Mutating a minibinder against a clostridial S4 domain protein

The target is an S4 domain protein from Clostridia.

Target sequence: MEKVYIHTEYIELDSLLKWANIAMTGGQAKQMIKSGMVLVNGVVETRRKKKIYPGDRVEIAGGPVLIVEAEER

Starting binder sequence: QNFKRPNYFSPSWQTLNLLYMKHASKFLKQGKKDYVDLLVRAATAFMQYPDVDEQLEITLKENPGLSPDMIEALKEIAERAKEVKKEQ

Predicted structure:
Amino acid sequence: MEKVYIHTEYIELDSLLKWANIAMTGGQAKQMIKSGMVLVNGVVETRRKKKIYPGDRVEIAGGPVLIVEAEER
Amino acid sequence: QNFKRPNYFSPSWQTLNLLYMKHASKFLKQGKKDYVDLLVRAATAFMQYPDVDEQLEITLKENPGLSPDMIEALKEIAERAKEVKKEQ
Repeated sequence: MEKVYIHTEYIELDSLLKWANIAMTGGQAKQMIKSGMVLVNGVVETRRKKKIYPGDRVEIAGGPVLIVEAEER
Repeated sequence: QNFKRPNYFSPSWQTLNLLYMKHASKFLKQGKKDYVDLLVRAATAFMQYPDVDEQLEITLKENPGLSPDMIEALKEIAERAKEVKKEQ
């Protein structure tokens, strides 16, 4: 389980995978998401532009579990 | 040096990712969303815990009544995960 801090109101799911160094490119992130490898709050998410907010939990098949948090101050 | 995570770009990890994608996309197209959720969680457990065969056994025991296709997918992924972990 890893915390990922964001400085914006939200981050799009494909951007989160790149930000967390799970995917090196947008194309790779897109493939992972569209194939059903990613859960958002326990439910498979296939929309790569899904908005991820602080408090959201993101799980990647065979990879880490990310907890998204707001970077404050 | 970075030892926190698997190398998600190694050839063996890419092969495992392709296997996940194959099975996950198949079950997703069948509308078996619960199978996809379980597949992701099982795959994560295989990589997080040292004994992959034990994790597979736990998964099957806790989820009775899985289709043969899902059981075979879990077994195939578990074997590939063991190969990936040997390289780490």

All structures and binding outcomes here are computational predictions, and none has been measured.

1. The V36D mutant should bind the target less avidly than the starting design. Val36, in the binder's second helix, rests against target Gly36 and Val44, whereas the aspartate variant cannot be placed reliably on the target. A charge is probably costly to bury against this nonpolar patch.

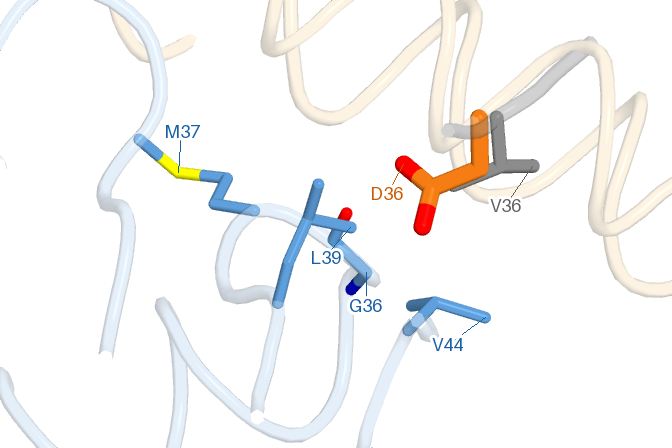
V36D overlaid on the earlier pose, with the old side chain gray, the new one orange, and target Gly36 and Val44 blue. These views use one predicted model apiece and draw its polar contacts as dashes; only those that persist from model to model count as bonds in the text.

2. The complex with the F9Q variant is predicted to be about as tight as the starting one. In a binder loop, Phe9 touches target Ala23 and Met24. Glutamine keeps the Met24 contact and hydrogen-bonds to the backbone of target Ile22, apparently an even trade. Phe9 stays.

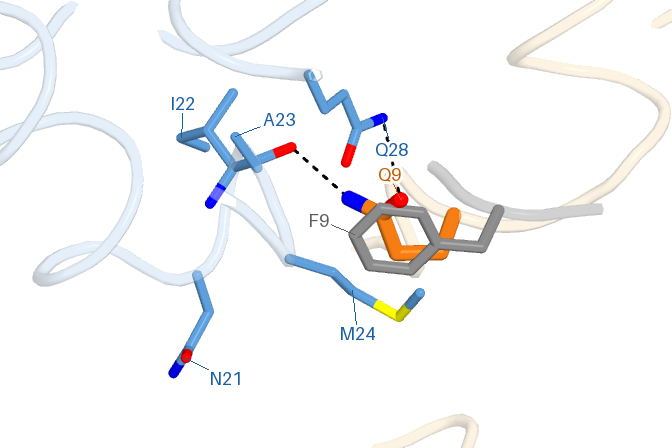
F9Q beside target Ile22, Ala23 and Met24.

3. Calculations indicate that D37W disfavors complex formation. Asp37, in the binder's second helix, contacts target Leu39 and hydrogen-bonds to the backbone of target Val44. With tryptophan, no dependable binding arrangement emerges, perhaps because its large ring does not fit.

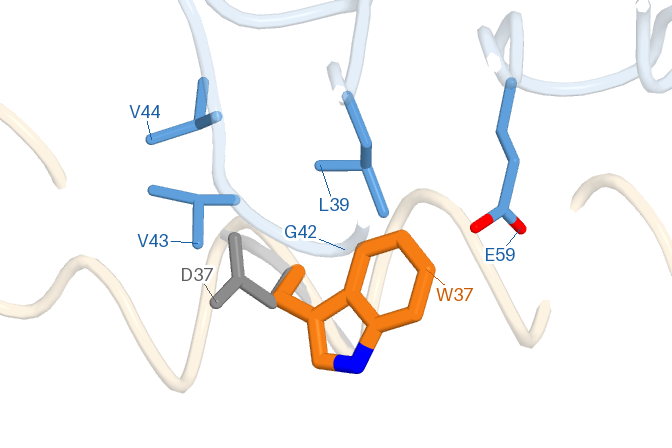
D37W overlaid on the earlier pose, near target Leu39 and Val44.

4. The N17R mutant is expected to bind more avidly than the starting design. Asn17, in the binder's first helix, reaches only target Met37, while arginine also lies against Gln28 and Met32. Its long, flexible chain seems to cover enough extra surface to outweigh the loss of binder Lys33's contact and Asp37's hydrogen bond with target Val44. This becomes the best design so far.

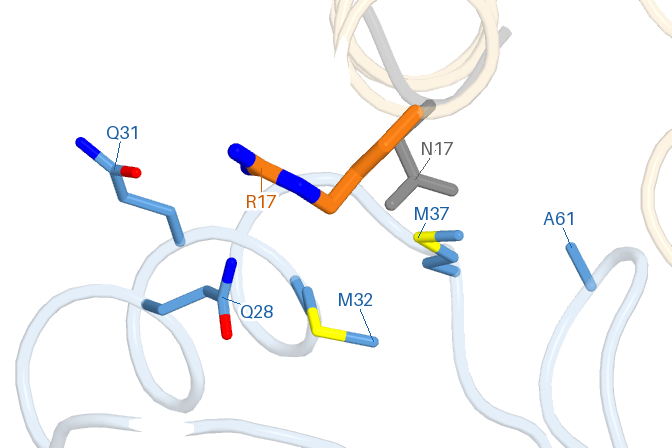
N17R with target Gln28, Met32 and Met37.

5. The modelled M21L complex is far less tight than that of the best design so far. Met21, in the binder's first helix, leans on target Gln31 and Ser35, and the leucine variant has no trustworthy placement. Both side chains are hydrophobic, so the likely problem is leucine's shorter, branched shape.

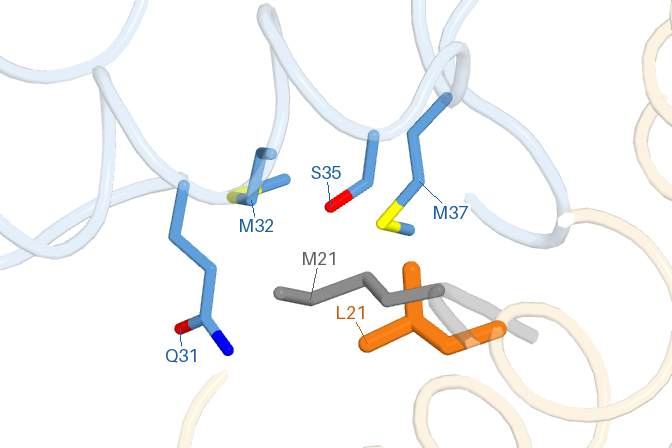
M21L near target Gln31 and Ser35.

6. By calculation, R5P makes complex formation less favorable. The binder's loop residue Arg5 forms a salt bridge with target Glu2 and a hydrogen bond to the backbone of target Ala20. Proline can do neither and makes no lasting contact. Contacts also shift along the binder's helices, but losing this polar anchor is the simplest explanation.

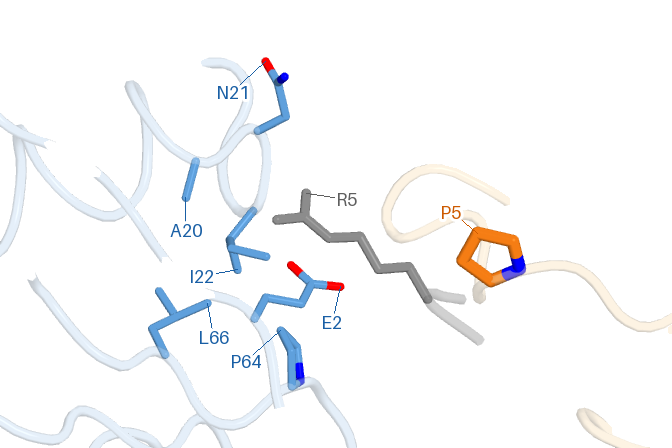
R5P near target Glu2 and Ala20.

7. The R5W mutant should bind less avidly than the best design so far. The prediction leaves its position on the target uncertain. Tryptophan is large but uncharged, which suggests that bulk cannot replace arginine's pairing with target Glu2.

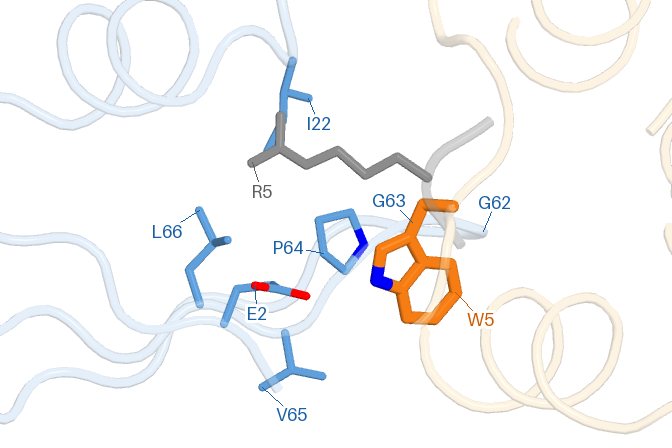
R5W with target Glu2, Ile22 and Pro64.

8. The R17L complex is predicted to be looser than that of the best design so far. Leucine keeps the contact with target Met37 but gives up Gln28 and Met32. Like the original asparagine, it appears too short to span this surface.

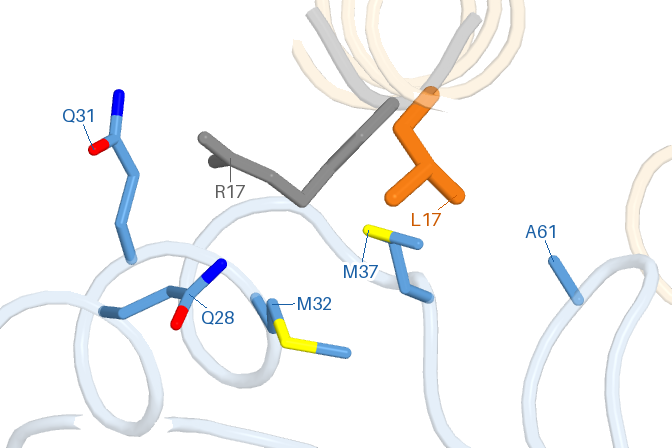
R17L with target Gln28, Met32 and Met37.

9. Calculations find R17M roughly neutral toward complex formation. Methionine reaches target Met32 and Met37, while binder Lys33 and Asp37 regain their interactions with target Val44, and binder Leu28 meets target Thr46. That an uncharged residue does about as well suggests length and flexibility matter more than charge here. Arg17 is retained.

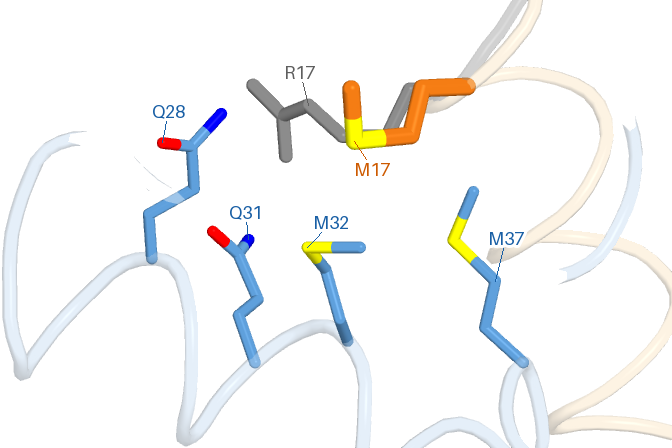
R17M beside target Met32 and Met37.

10. The A24S mutant should bind much as the best design so far does. Ala24, in the binder's first helix, only grazes target Ser35, and serine adds a hydrogen bond to that residue's backbone. However, binder Ser25 loses its own backbone bond and contact there. Despite some new contacts elsewhere, the changes seem to cancel, and Ala24 stays.

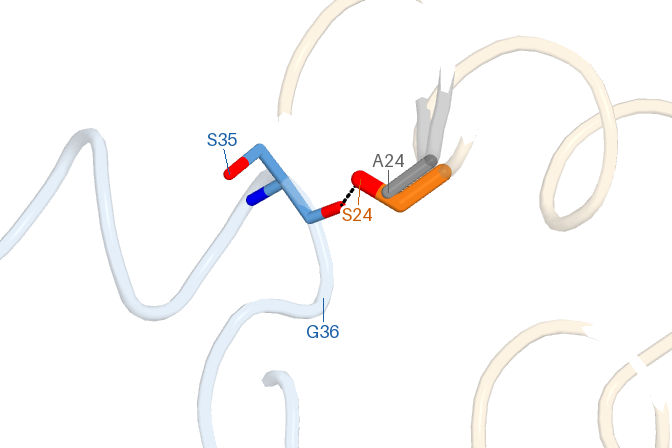
A24S next to target Ser35 and Gly36.

11. With F9Q now added to N17R, the complex is predicted to be tighter than that of the best design so far. Gln9 again touches target Met24 and bonds to the Ile22 backbone, but this time it also hydrogen-bonds to target Gln28. Binder Arg17 leaves target Gln28 and Met32 and bonds to the backbone of target Gly63. Only N17R separates this round from round 2, so the value of Gln9 appears to depend on position 17. F9Q/N17R is carried forward.

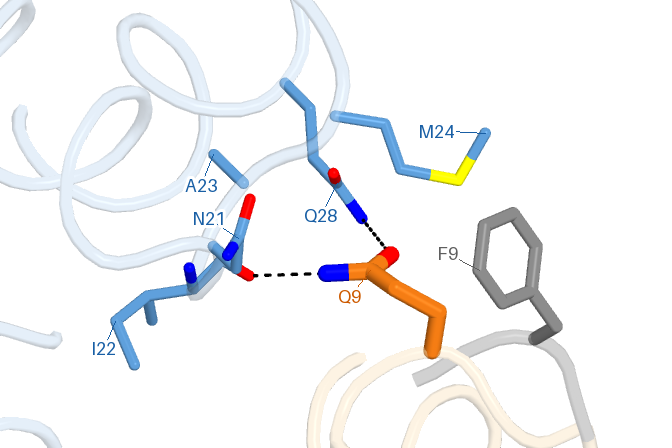
F9Q with target Ile22, Met24 and Gln28.

12. N7D is computed to disfavor complex formation. Neither asparagine nor aspartate at this binder loop position holds a steady contact with the target, so direct contacts do not explain the result. Binder Gln9 and Arg17 lose their hydrogen bonds to the target, hinting that the new charge disturbs the loop.

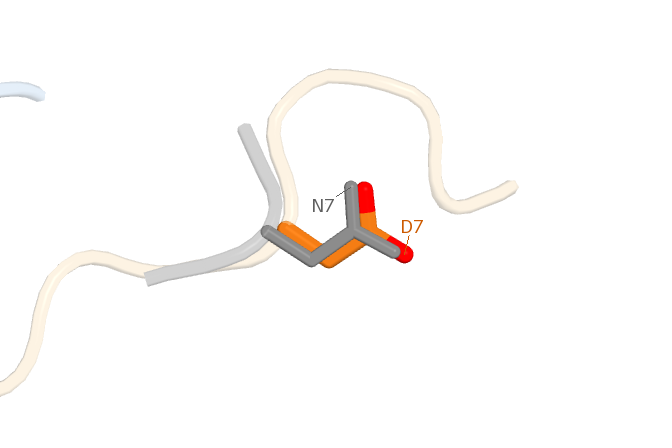
N7D, with no target residue close enough to be drawn.

13. The R17I mutant is expected to bind far less avidly than the best design so far. Isoleucine still touches target Met37, but its side chain cannot bond to target Gly63. Binder Gln9 also loses its hydrogen bonds, and binder Thr44 its bond to target Glu59. A short side chain branching close to the backbone seems especially ill suited here.

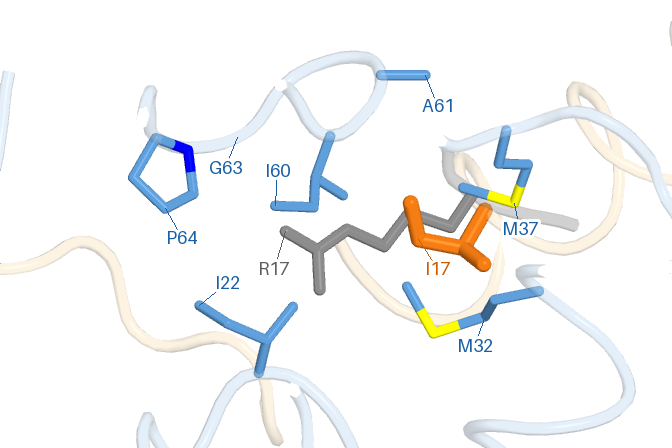
R17I near target Met37 and Gly63.

14. The modelled Y8F complex is less tight than that of the best design so far. In the binder's loop, Tyr8 lies against target Ile22, Gly63 and Pro64, whereas phenylalanine keeps only Ile22. The hydrogen bonds from binder Gln9 and Arg17 disappear too. The mutation removes only a hydroxyl, which may help seat the ring and its loop.

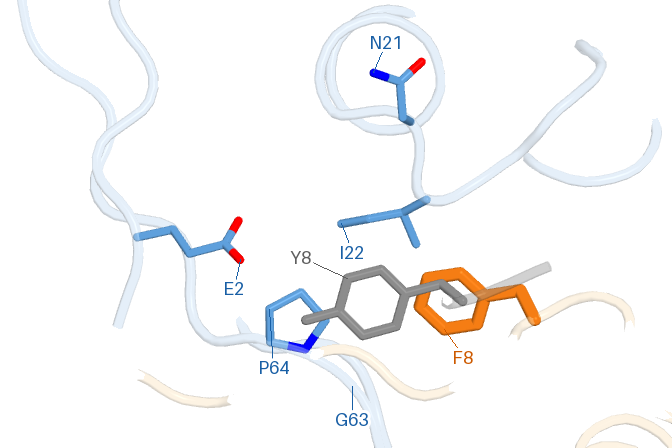
Y8F with target Ile22, Gly63 and Pro64.

15. Calculations indicate that M47K strongly disfavors complex formation. Met47, in the binder's second helix, covers target Gly62, and the lysine variant finds no convincing fit. Glycine lets a neighbor approach its backbone closely, which probably suits methionine much better than a charged group that needs water around it.

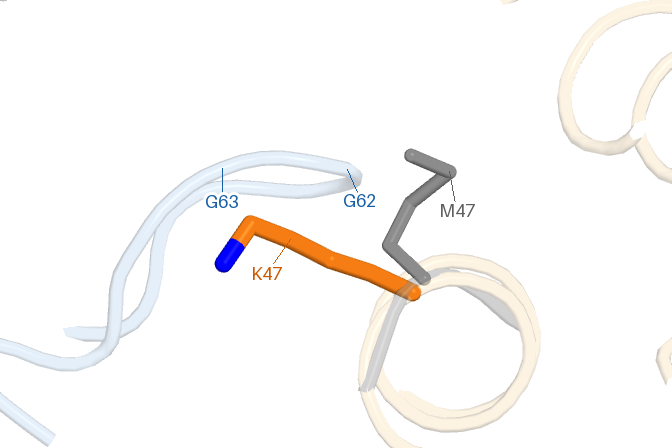
M47K beside target Gly62 and Gly63.

16. The D37V mutant should bind far more avidly than the best design so far. Valine trades aspartate's hydrogen bond to the backbone of target Val44 for nonpolar contact with target Leu39. Binder Arg41 also settles against Leu39 and forms a salt bridge with target Glu59, while binder Arg17 regains target Met32. Binder Gln9 loses its hydrogen bonds and Tyr8 its contact with target Pro64, evidently an affordable cost. Together with round 3, this suggests that the site suits a compact hydrophobic residue. F9Q/N17R/D37V is carried forward.

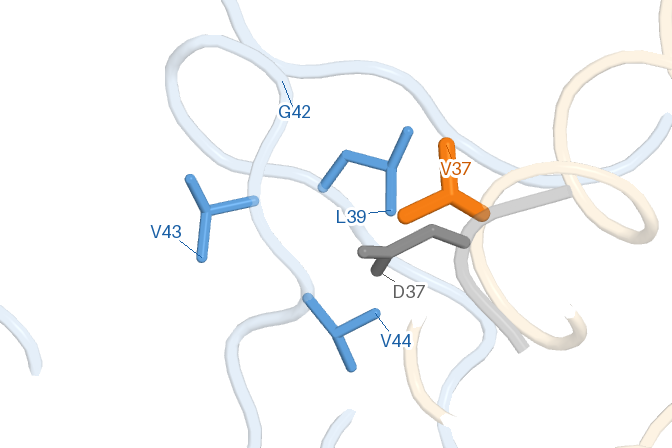
D37V with target Leu39 and Val44.

17. The V40A complex is predicted to be about as tight as that of the best design so far. Val40, in the binder's second helix, touches target Met37, Leu39, Glu59 and Ala61, and alanine keeps Leu39 and Ala61. Binder Arg41 slips off Leu39, but binder Trp13 now meets Met37, which may compensate. Val40 stays.

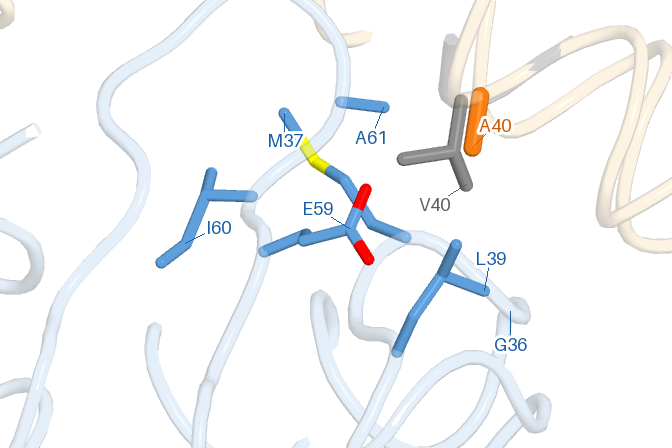
V40A among target Met37, Leu39, Glu59 and Ala61.

18. R17S is calculated to make complex formation less favorable. Arginine spans target Gln28, Met32 and Met37, while serine merely brushes Met37. Binder Met21 picks up a contact with Met32, but apparently not enough to make up for the lost reach.

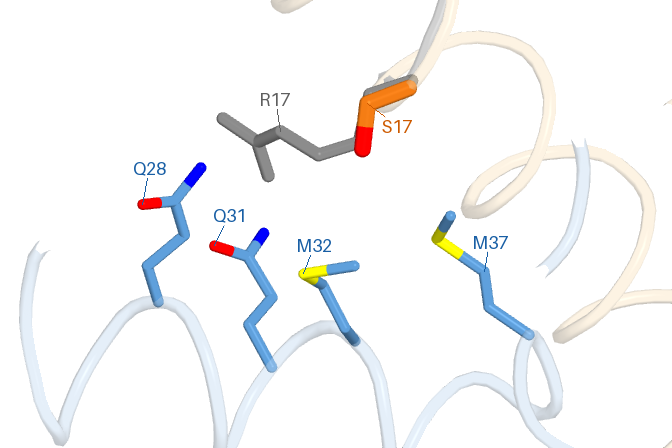
R17S near target Gln28, Met32 and Met37.

19. The R5I mutant is expected to bind far less avidly than the best design so far. Isoleucine's side chain can supply neither the salt bridge to target Glu2 nor the hydrogen bond to target Ala20, and the variant cannot be positioned with confidence. As with proline and tryptophan, the missing polar anchor is the likely cause.

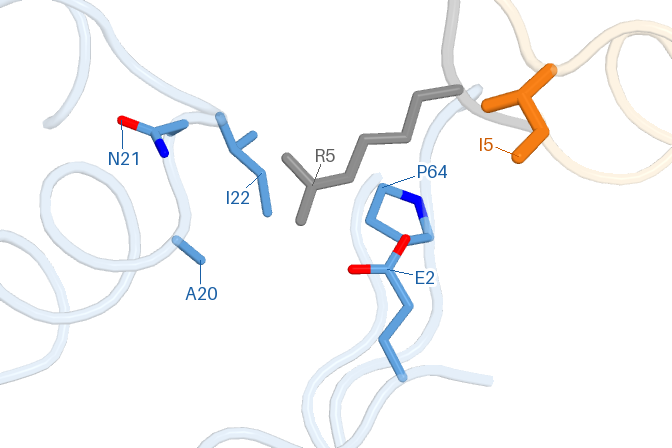
R5I overlaid on the earlier pose, near target Glu2 and Ala20.

The best design overall is F9Q/N17R/D37V, which has a confidently modelled interface and is predicted to bind far more tightly than the starting design.

Final sequence: QNFKRPNYQSPSWQTLRLLYMKHASKFLKQGKKDYVVLLVRAATAFMQYPDVDEQLEITLKENPGLSPDMIEALKEIAERAKEVKKEQ

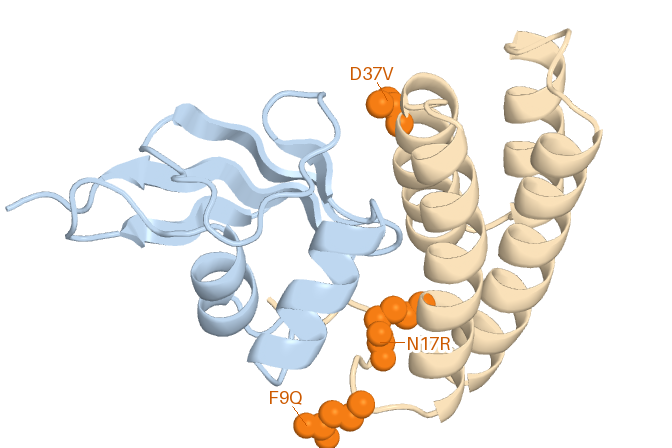
The final complex, with the target pale blue, the binder pale orange and the F9Q/N17R/D37V side chains as orange spheres.

Against this target, the predictions favor a binder that covers the largely nonpolar surface around target Met37, Leu39 and Ala61 and adds salt bridges to target Glu2 and Glu59. On the binder's second helix, that means compact hydrophobic residues at 36 and 37, valine or alanine at 40, and methionine at 47. On its first helix, they favor long, unbranched side chains: arginine or methionine at 17, and methionine at 21. In its loop they favor Arg5 and Tyr8, while Gln9 helps only in context and has no steady contact in the final model. Binder Tyr20, Ser25 and Thr44 hydrogen-bond to the target's backbone, and binder Arg41 pairs with Glu59, though no round tests these positions.

The changes the predictions discourage in the binder are aspartate at 36 or 37, lysine at 47, a bulky ring at 37, and shorter or branched residues at 17 and 21. They also argue against replacing Arg5, removing the hydroxyl of Tyr8, or putting aspartate at 7, even though that position makes no steady contact with the target.